The target is a bacterial HicB family protein.

Target sequence: MINSLSYDGFTANIQFSPADEVFFGKLIGVNDLVTFEGTSVEELKQGMKDAVDDYIETCKALGKLPDKSYKGVFNVRVSSELHKKIALLASQYDVTLNDFVKSVLQYASAHQELGDEVFGLR

Starting minibinder sequence: SREEIVREAVERYGGNPFFRTLLRKYRNQRARIIGNGKITKRKQAELDELFEQFLNHLAIFEELVRKANQ

Structure prediction before any mutation:
């Protein structure tokens, strides 16, 4: 189960902070820190709107486009054993390691049941 | 220190309206994170990230100033 809010093409993950006794959100897929908090859904939605609007204003002042999309590049650290195993699988299919990983990620993104199985949500 | 870096930027760029906007937003976000209470581990992490963001925005601003002077 994923707790998120969306506004103006941006998505934020929502979490509870026991220490601060609030729910807080952080935008995903942007390079800047864009956070907000609240104790109700209404507060969270308004906080998100305000935070996103401020982020967009900052981007305009800097002459940069708001980062609404992922860049398509990220780093993952895996064990050497897993690395070897997926390299061998890629070789069996006659594709590069990069293409193999991209294809598996694409498949997983379209098949929520895989994520449920891996993370114990059945 | 963070205060020294901000102070130097204000001395250098304080007359520039784009910089004043960046500074105002940084200070407003910082005040919002701090709030009235104790600075928890979550809040400290956010303050650290916010300062990195300010430095990144400052670098972008400095590049814009440099290009305008060419």
């Amino acid at each position: 189960m994923i707790n998120s809010l969306s506004y103006d093409g941006f998505t934020a993950n929502i979490q509870f902070s026991p220490a601060d006794e609030v729910f807080f959100g952080k935008l995903i897929g942007v390079n800047d820190l864009v956070t907000f908090e609240g104790t109700s859904v209404e507060e969270l939605k308004q906080g998100m709107k305000d935070a996103v609007d401020d982020y967009i204003e900052t981007c305009k002042a800097l002459g940069k486009l708001p980062d609404k999309s992922y860049k398509g590049v990220f780093n993952v650290r895996v064990s050497s054993e897993l690395h070897k195993k997926i390299a061998l699988l890629a070789s069996q299919y006659d594709v590069t390691l990069n293409d193999f990983v991209k294809s598996v990620l694409q498949y997983a993104s379209a098949h929520q049941e895989l994520g449920d199985e891996v993370f114990g949500l059945r | 220190s963070r205060e020294e870096i901000v102070r130097e930027a204000v001395e250098r760029y304080g007359g520039n309206p784009f910089f004043r906007t960046l500074l105002r937003k940084y200070r407003n976000q910082r005040a919002r994170i701090i709030g009235n209470g104790k600075i928890t581990k979550r809040k400290q992490a956010e303050l650290d990230e916010l300062f990195e963001q300010f430095l990144n925005h400052l670098a972008i601003f400095e590049e814009l100033v440099r290009k305008a002077n060419q």

All structures and outcomes described here are computed predictions, and none has been checked by experiment.

The first step is Q53Y, in the binder's third helix. Taken on its own, the swap appears neutral for predicted binding. The glutamine rests against target D32 and hydrogen-bonds to the backbone of target L33, whereas the tyrosine lies across target N31, D32 and L33 without that bond. Binder K25 also loses its salt bridge to target E57. The broader contact may offset these losses, and the starting sequence remains the working design.

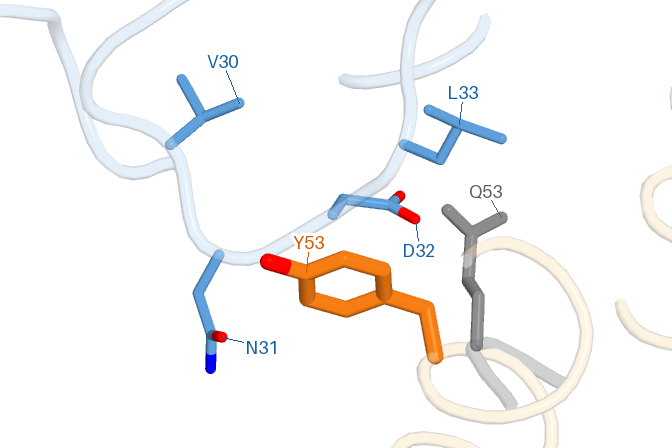
Q53Y beside target V30, N31, D32 and L33, with the old side chain in gray, the new one in orange and the target's residues in blue. Dashes in these pictures mark polar contacts in a single prediction; the text goes by what most predictions agree on, which may be fewer bonds.

If Q53S is tested, it should come out behind the working design. With serine in place of the glutamine that reaches target D32 and L33, the binder has no reliably predicted placement, so there are no new contacts to explain the decline. Glutamine stays.

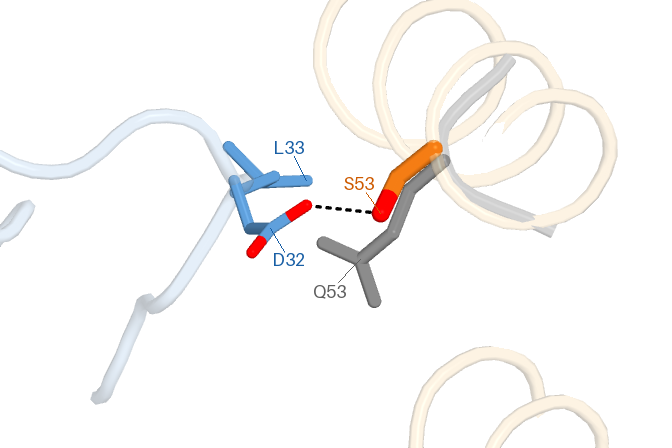
Q53S, shown with target D32 and L33.

According to the prediction, F18D, in the second helix, likely enhances binding greatly. Both phenylalanine and aspartate sit against target A61. Elsewhere, binder R32 gains contact with target A51, and binder K25 gives up its salt bridge to target E57. One reading is that this spot beside the target's helix suits a compact polar group better than a large aromatic ring. The swap enters the working design.

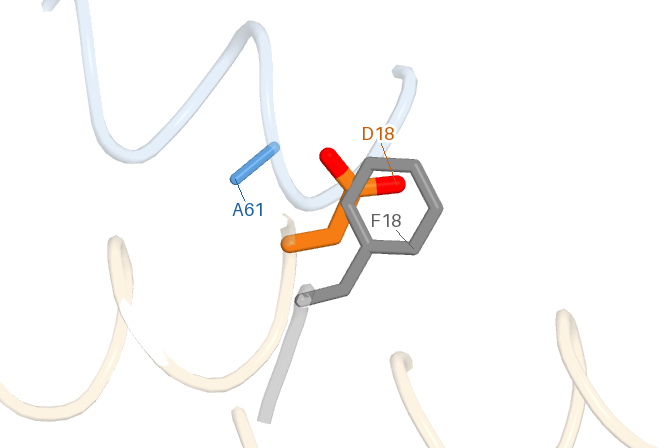
F18D next to target A61.

On its own, R42K, in the third helix, appears to weaken predicted binding severely. The arginine forms salt bridges with target D20 and E37 while leaning on target F24, and with lysine no dependable arrangement of the complex emerges. Since the charge is unchanged, the site probably relies on arginine's reach and its flat guanidinium group, which can serve two carboxylates at once. Arginine is retained.

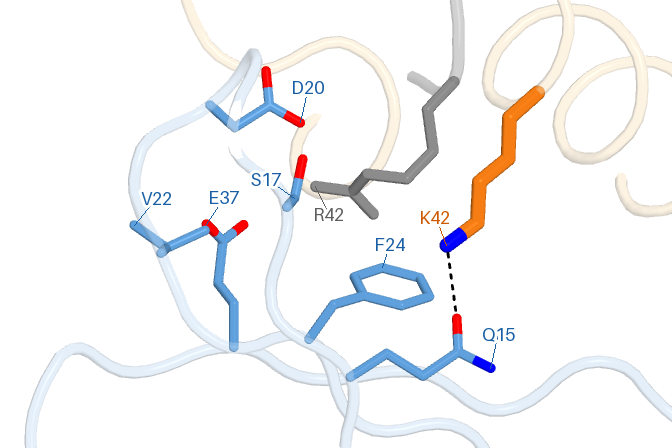
R42K among target Q15, S17, D20, V22, F24 and E37.

Put to the test, N56R is expected to finish ahead of the working design. The asparagine, on the third helix, has no lasting contact with the target, but arginine forms a salt bridge with D32 in a target loop. A longer, positive side chain seems to turn an idle position into a partner for this acid, with no contact lost elsewhere. N56R is carried forward alongside F18D.

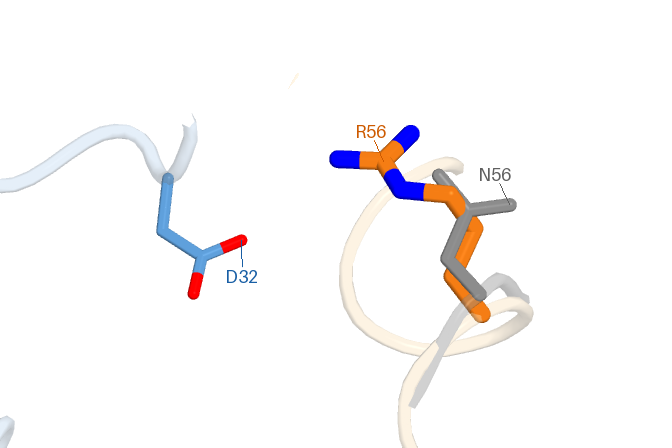
N56R and target D32.

The modelling suggests that D18V likely diminishes binding. Valine only grazes target A61, where the aspartate fits closely. Binder T21 also loses its contacts with target E57 and A61, and binder N28 its hydrogen bond to target D54. Gains elsewhere, including a salt bridge from binder E49 to target K26, apparently fail to repay the looser fit along the target's helix. Aspartate stays.

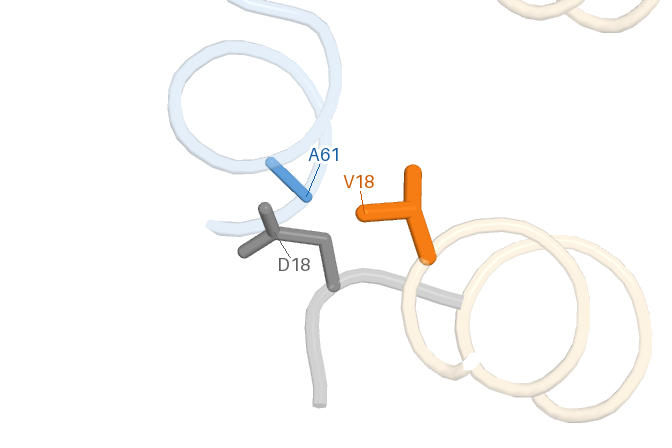
D18V beside target A61.

Considered alone, R42M appears to disfavor binding strongly in the prediction. Methionine is long but uncharged, so the salt bridges to target D20 and E37 vanish, and it hardly reaches target F24. Binder K25 loses its salt bridge to target D54 as well. Together with the lysine result, this suggests that the site needs both the charge and the shape of arginine, which is kept.

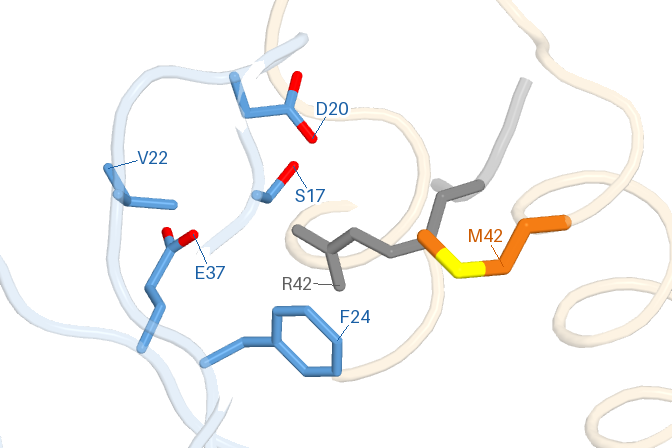
R42M with target S17, D20, V22, F24 and E37.

If D18Y is tested, it should fall far behind the working design. Tyrosine still meets target A61, but binder T21 parts from target E57, and hydrogen bonds from binder N28 to target D54 and from binder Q29 to the backbone of target T35 are lost. Although other contacts form, the ring plausibly shifts the seating of the second helix, in keeping with phenylalanine's poor showing here. The swap is dropped.

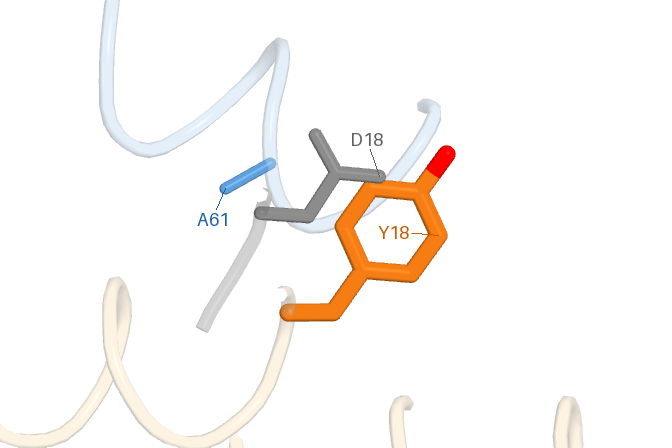
D18Y, shown with target A61.

By the computed result, E46L, in the third helix, likely reduces binding. Leucine touches target L33 just as glutamate does, and binder L50 now joins it there. On the second helix, however, binder N28 and Q29 lose their hydrogen bonds to target D54 and the T35 backbone. Extra hydrophobic contact on one side seems a poor trade for polar contacts on the other, and glutamate remains.

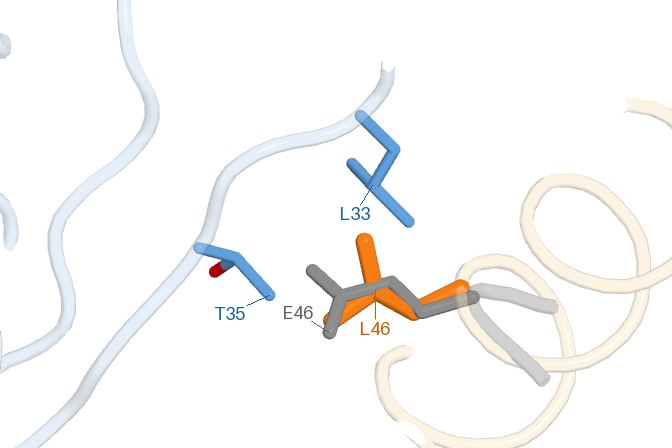
E46L near target L33 and T35.

Taken by itself, I60Y appears to lower predicted binding sharply. This third-helix isoleucine lies against target L62, and tyrosine keeps that contact while extending to target K64. Meanwhile binder N28 loses its hydrogen bond to target D54, and binder Q29 its bonds to target T35. The larger side chain may lever the binder out of register, so isoleucine is kept.

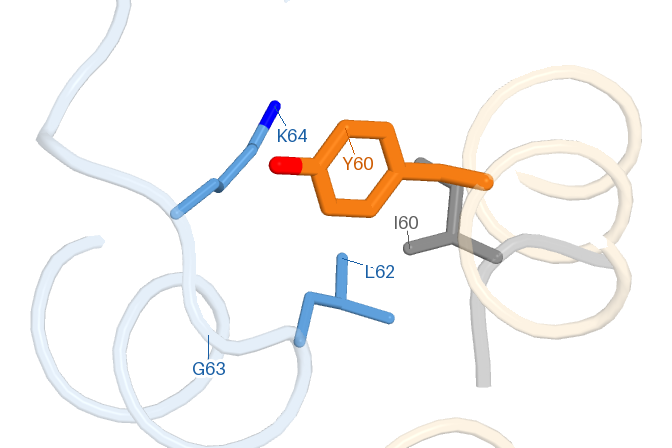
I60Y alongside target L62, G63 and K64.

In a test, L50V would be expected to trail the working design by a wide margin. Leucine and valine at this third-helix position both merely brush target L33, so direct contact explains little. The hydrogen bonds from binder N28 and Q29 to target D54 and T35 again disappear. Valine, shorter and less suited to a helix, may alter the binder's own packing. Leucine stays.

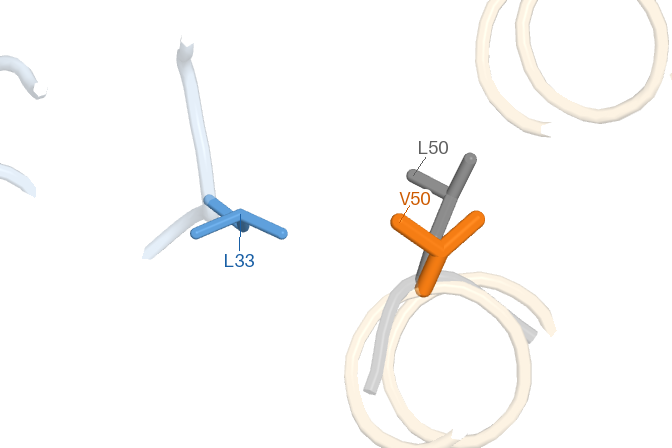
L50V and target L33.

From the prediction, K25G, in the second helix, likely strengthens binding. The lysine lies along target D54 and E57 and forms a salt bridge with the former, while glycine only skims target T58. In exchange, binder Q29 settles against target V34, and binder R32 gains a hydrogen bond to the backbone of target D50. Removing the long side chain may let the surfaces fit more closely, which could outweigh a salt bridge. K25G joins F18D and N56R in the working design.

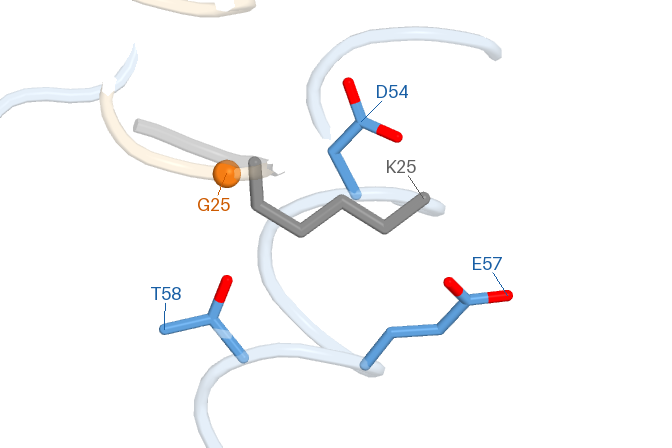
K25G facing target D54, E57 and T58.

In isolation, D18N appears to leave predicted binding unchanged. Asparagine rests on target A61 as aspartate does, with nearly the same shape and no charge. Given the poorer results for phenylalanine, valine and tyrosine, the preference here seems to be for a small polar side chain, charged or not. The working design keeps D18.

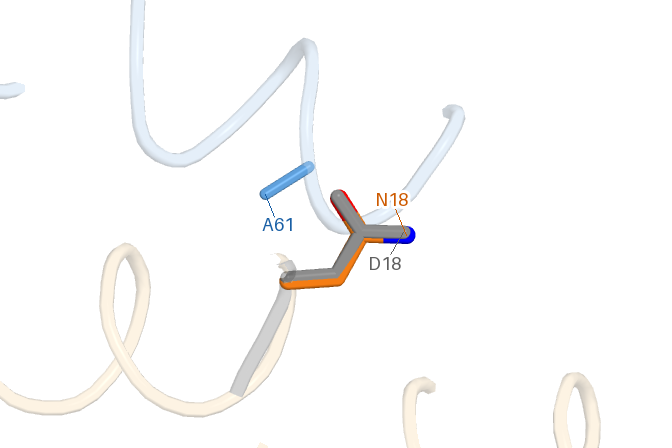
D18N next to target A61.

If Q29S is tested, it should come out level with the working design. The second-helix glutamine contacts target V34 and hydrogen-bonds to both the backbone and the side chain of target T35, while serine makes no persistent contact. The contacts do not explain why this costs nothing, and the result cautions against blaming earlier declines on the Q29 bonds alone. Glutamine is retained.

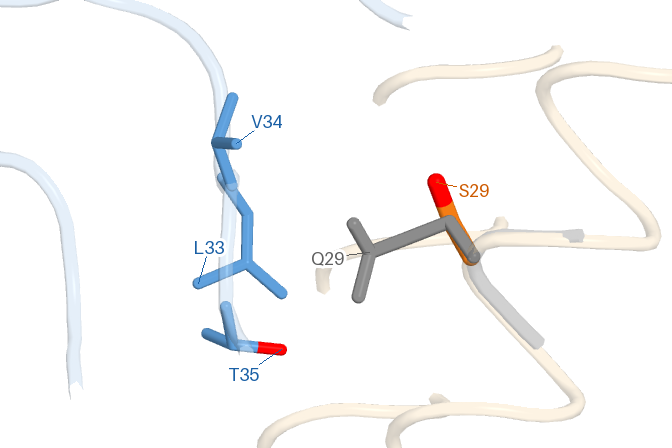
Q29S with target L33, V34 and T35.

The computation indicates that Q53W likely diminishes binding greatly. Tryptophan gives up glutamine's hydrogen bond to the backbone of target L33, bonds instead to target D32 and reaches target T58. Binder H57 trades its hydrogen bond to target D32 for one to target K64, and binder R32 loses its bond to the target D50 backbone. The double ring may be too bulky for a site that earlier tolerates tyrosine. The swap is set aside.

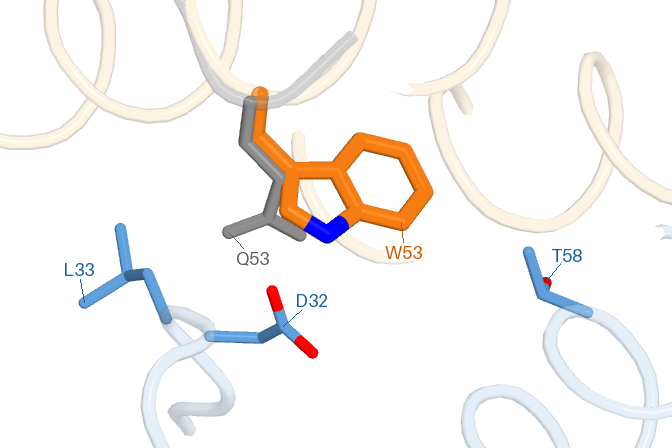
Q53W among target D32, L33 and T58.

Taken on its own, Q53G appears neutral for modelled binding. Glycine keeps none of glutamine's contacts with target D32 and L33, which suggests that they are dispensable in this design. Why serine fares worse is unclear, although that comparison is made in the starting sequence, before binder R56 offers another hold on target D32. Glutamine remains.

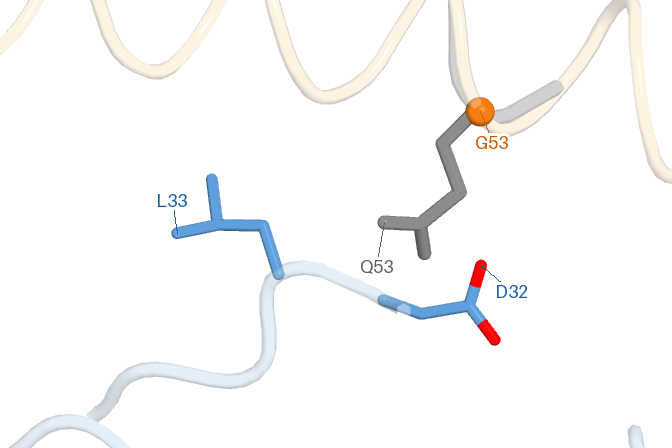
Q53G beside target D32 and L33.

Tested against the working design, K38R should finish about even. The position lies in the loop between the binder's second and third helices, where lysine and arginine alike make only glancing contact with target D20. Exchanging one positive side chain for another at the rim seems to matter little, and lysine stays.

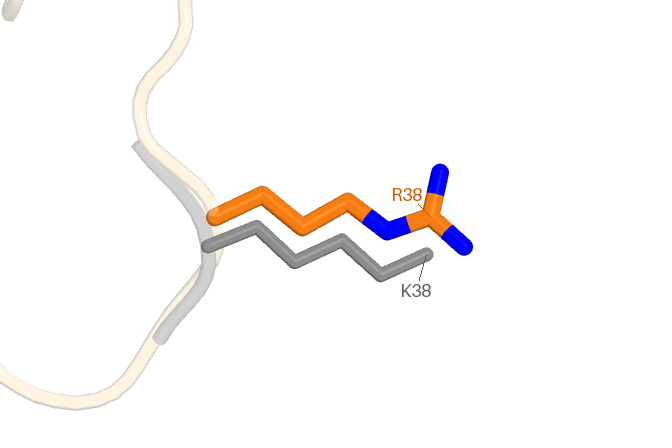
K38R, with no target residue near enough to be drawn.

From what the model says, R24H likely has no effect on binding. The second-helix arginine scarcely reaches target E57, and histidine has no regular partner on the target. There is apparently little interaction to lose, so the working design is left as it is.

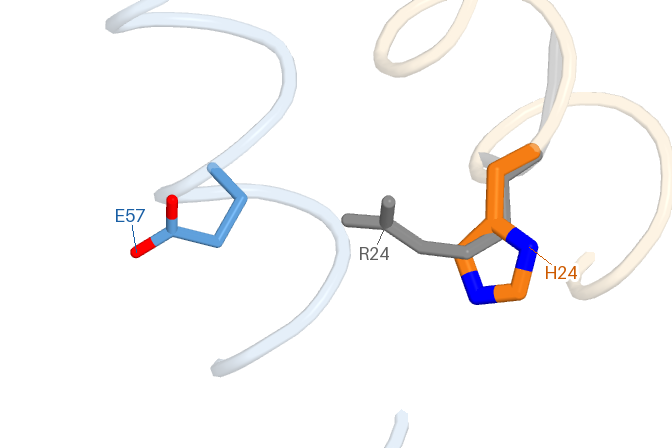
R24H, shown with target E57.

The best design overall carries F18D, K25G and N56R, and it is predicted to bind far better than the starting sequence, with a confidently modelled interface.

Final sequence: SREEIVREAVERYGGNPDFRTLLRGYRNQRARIIGNGKITKRKQAELDELFEQFLRHLAIFEELVRKANQ

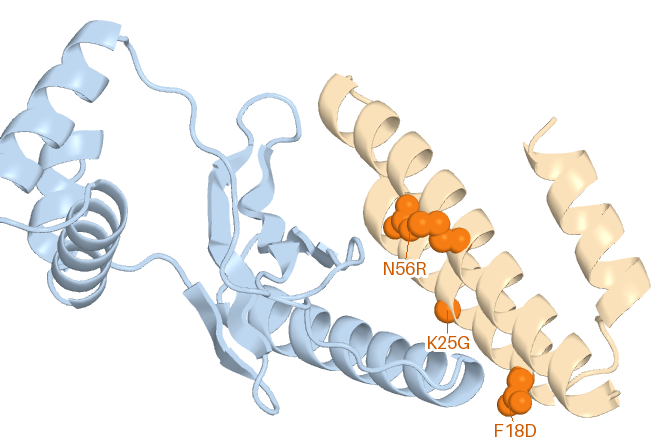
The whole final complex, with the target in pale blue, the binder in pale orange and the side chains that differ from the start as orange spheres.

The predictions favor a binder that meets this target's acidic groups with well-placed arginines. The clearest requirement is binder R42, which spans target D20 and E37 beside F24. Binder R56 adds a useful salt bridge to target D32. In the final model, binder K43 also pairs with target D20 and E37, binder R32 and N28 engage target D54, and binder H57 bonds to target D32, though no swap tests these directly. Binder H57, I60 and L64 gather around target L62 to supply nonpolar contact.

Along the target's helix, the predictions favor small side chains: aspartate or asparagine at binder position 18, and glycine over lysine at 25, even at the price of a salt bridge. They also favor keeping binder E46, L50 and I60, while positions 24, 29 and 38 tolerate the swaps tried. The choices to avoid in the binder are lysine or methionine at 42, an aromatic ring or valine at 18, leucine at 46, valine at 50, tyrosine at 60, and tryptophan or, at least in the starting sequence, serine at 53.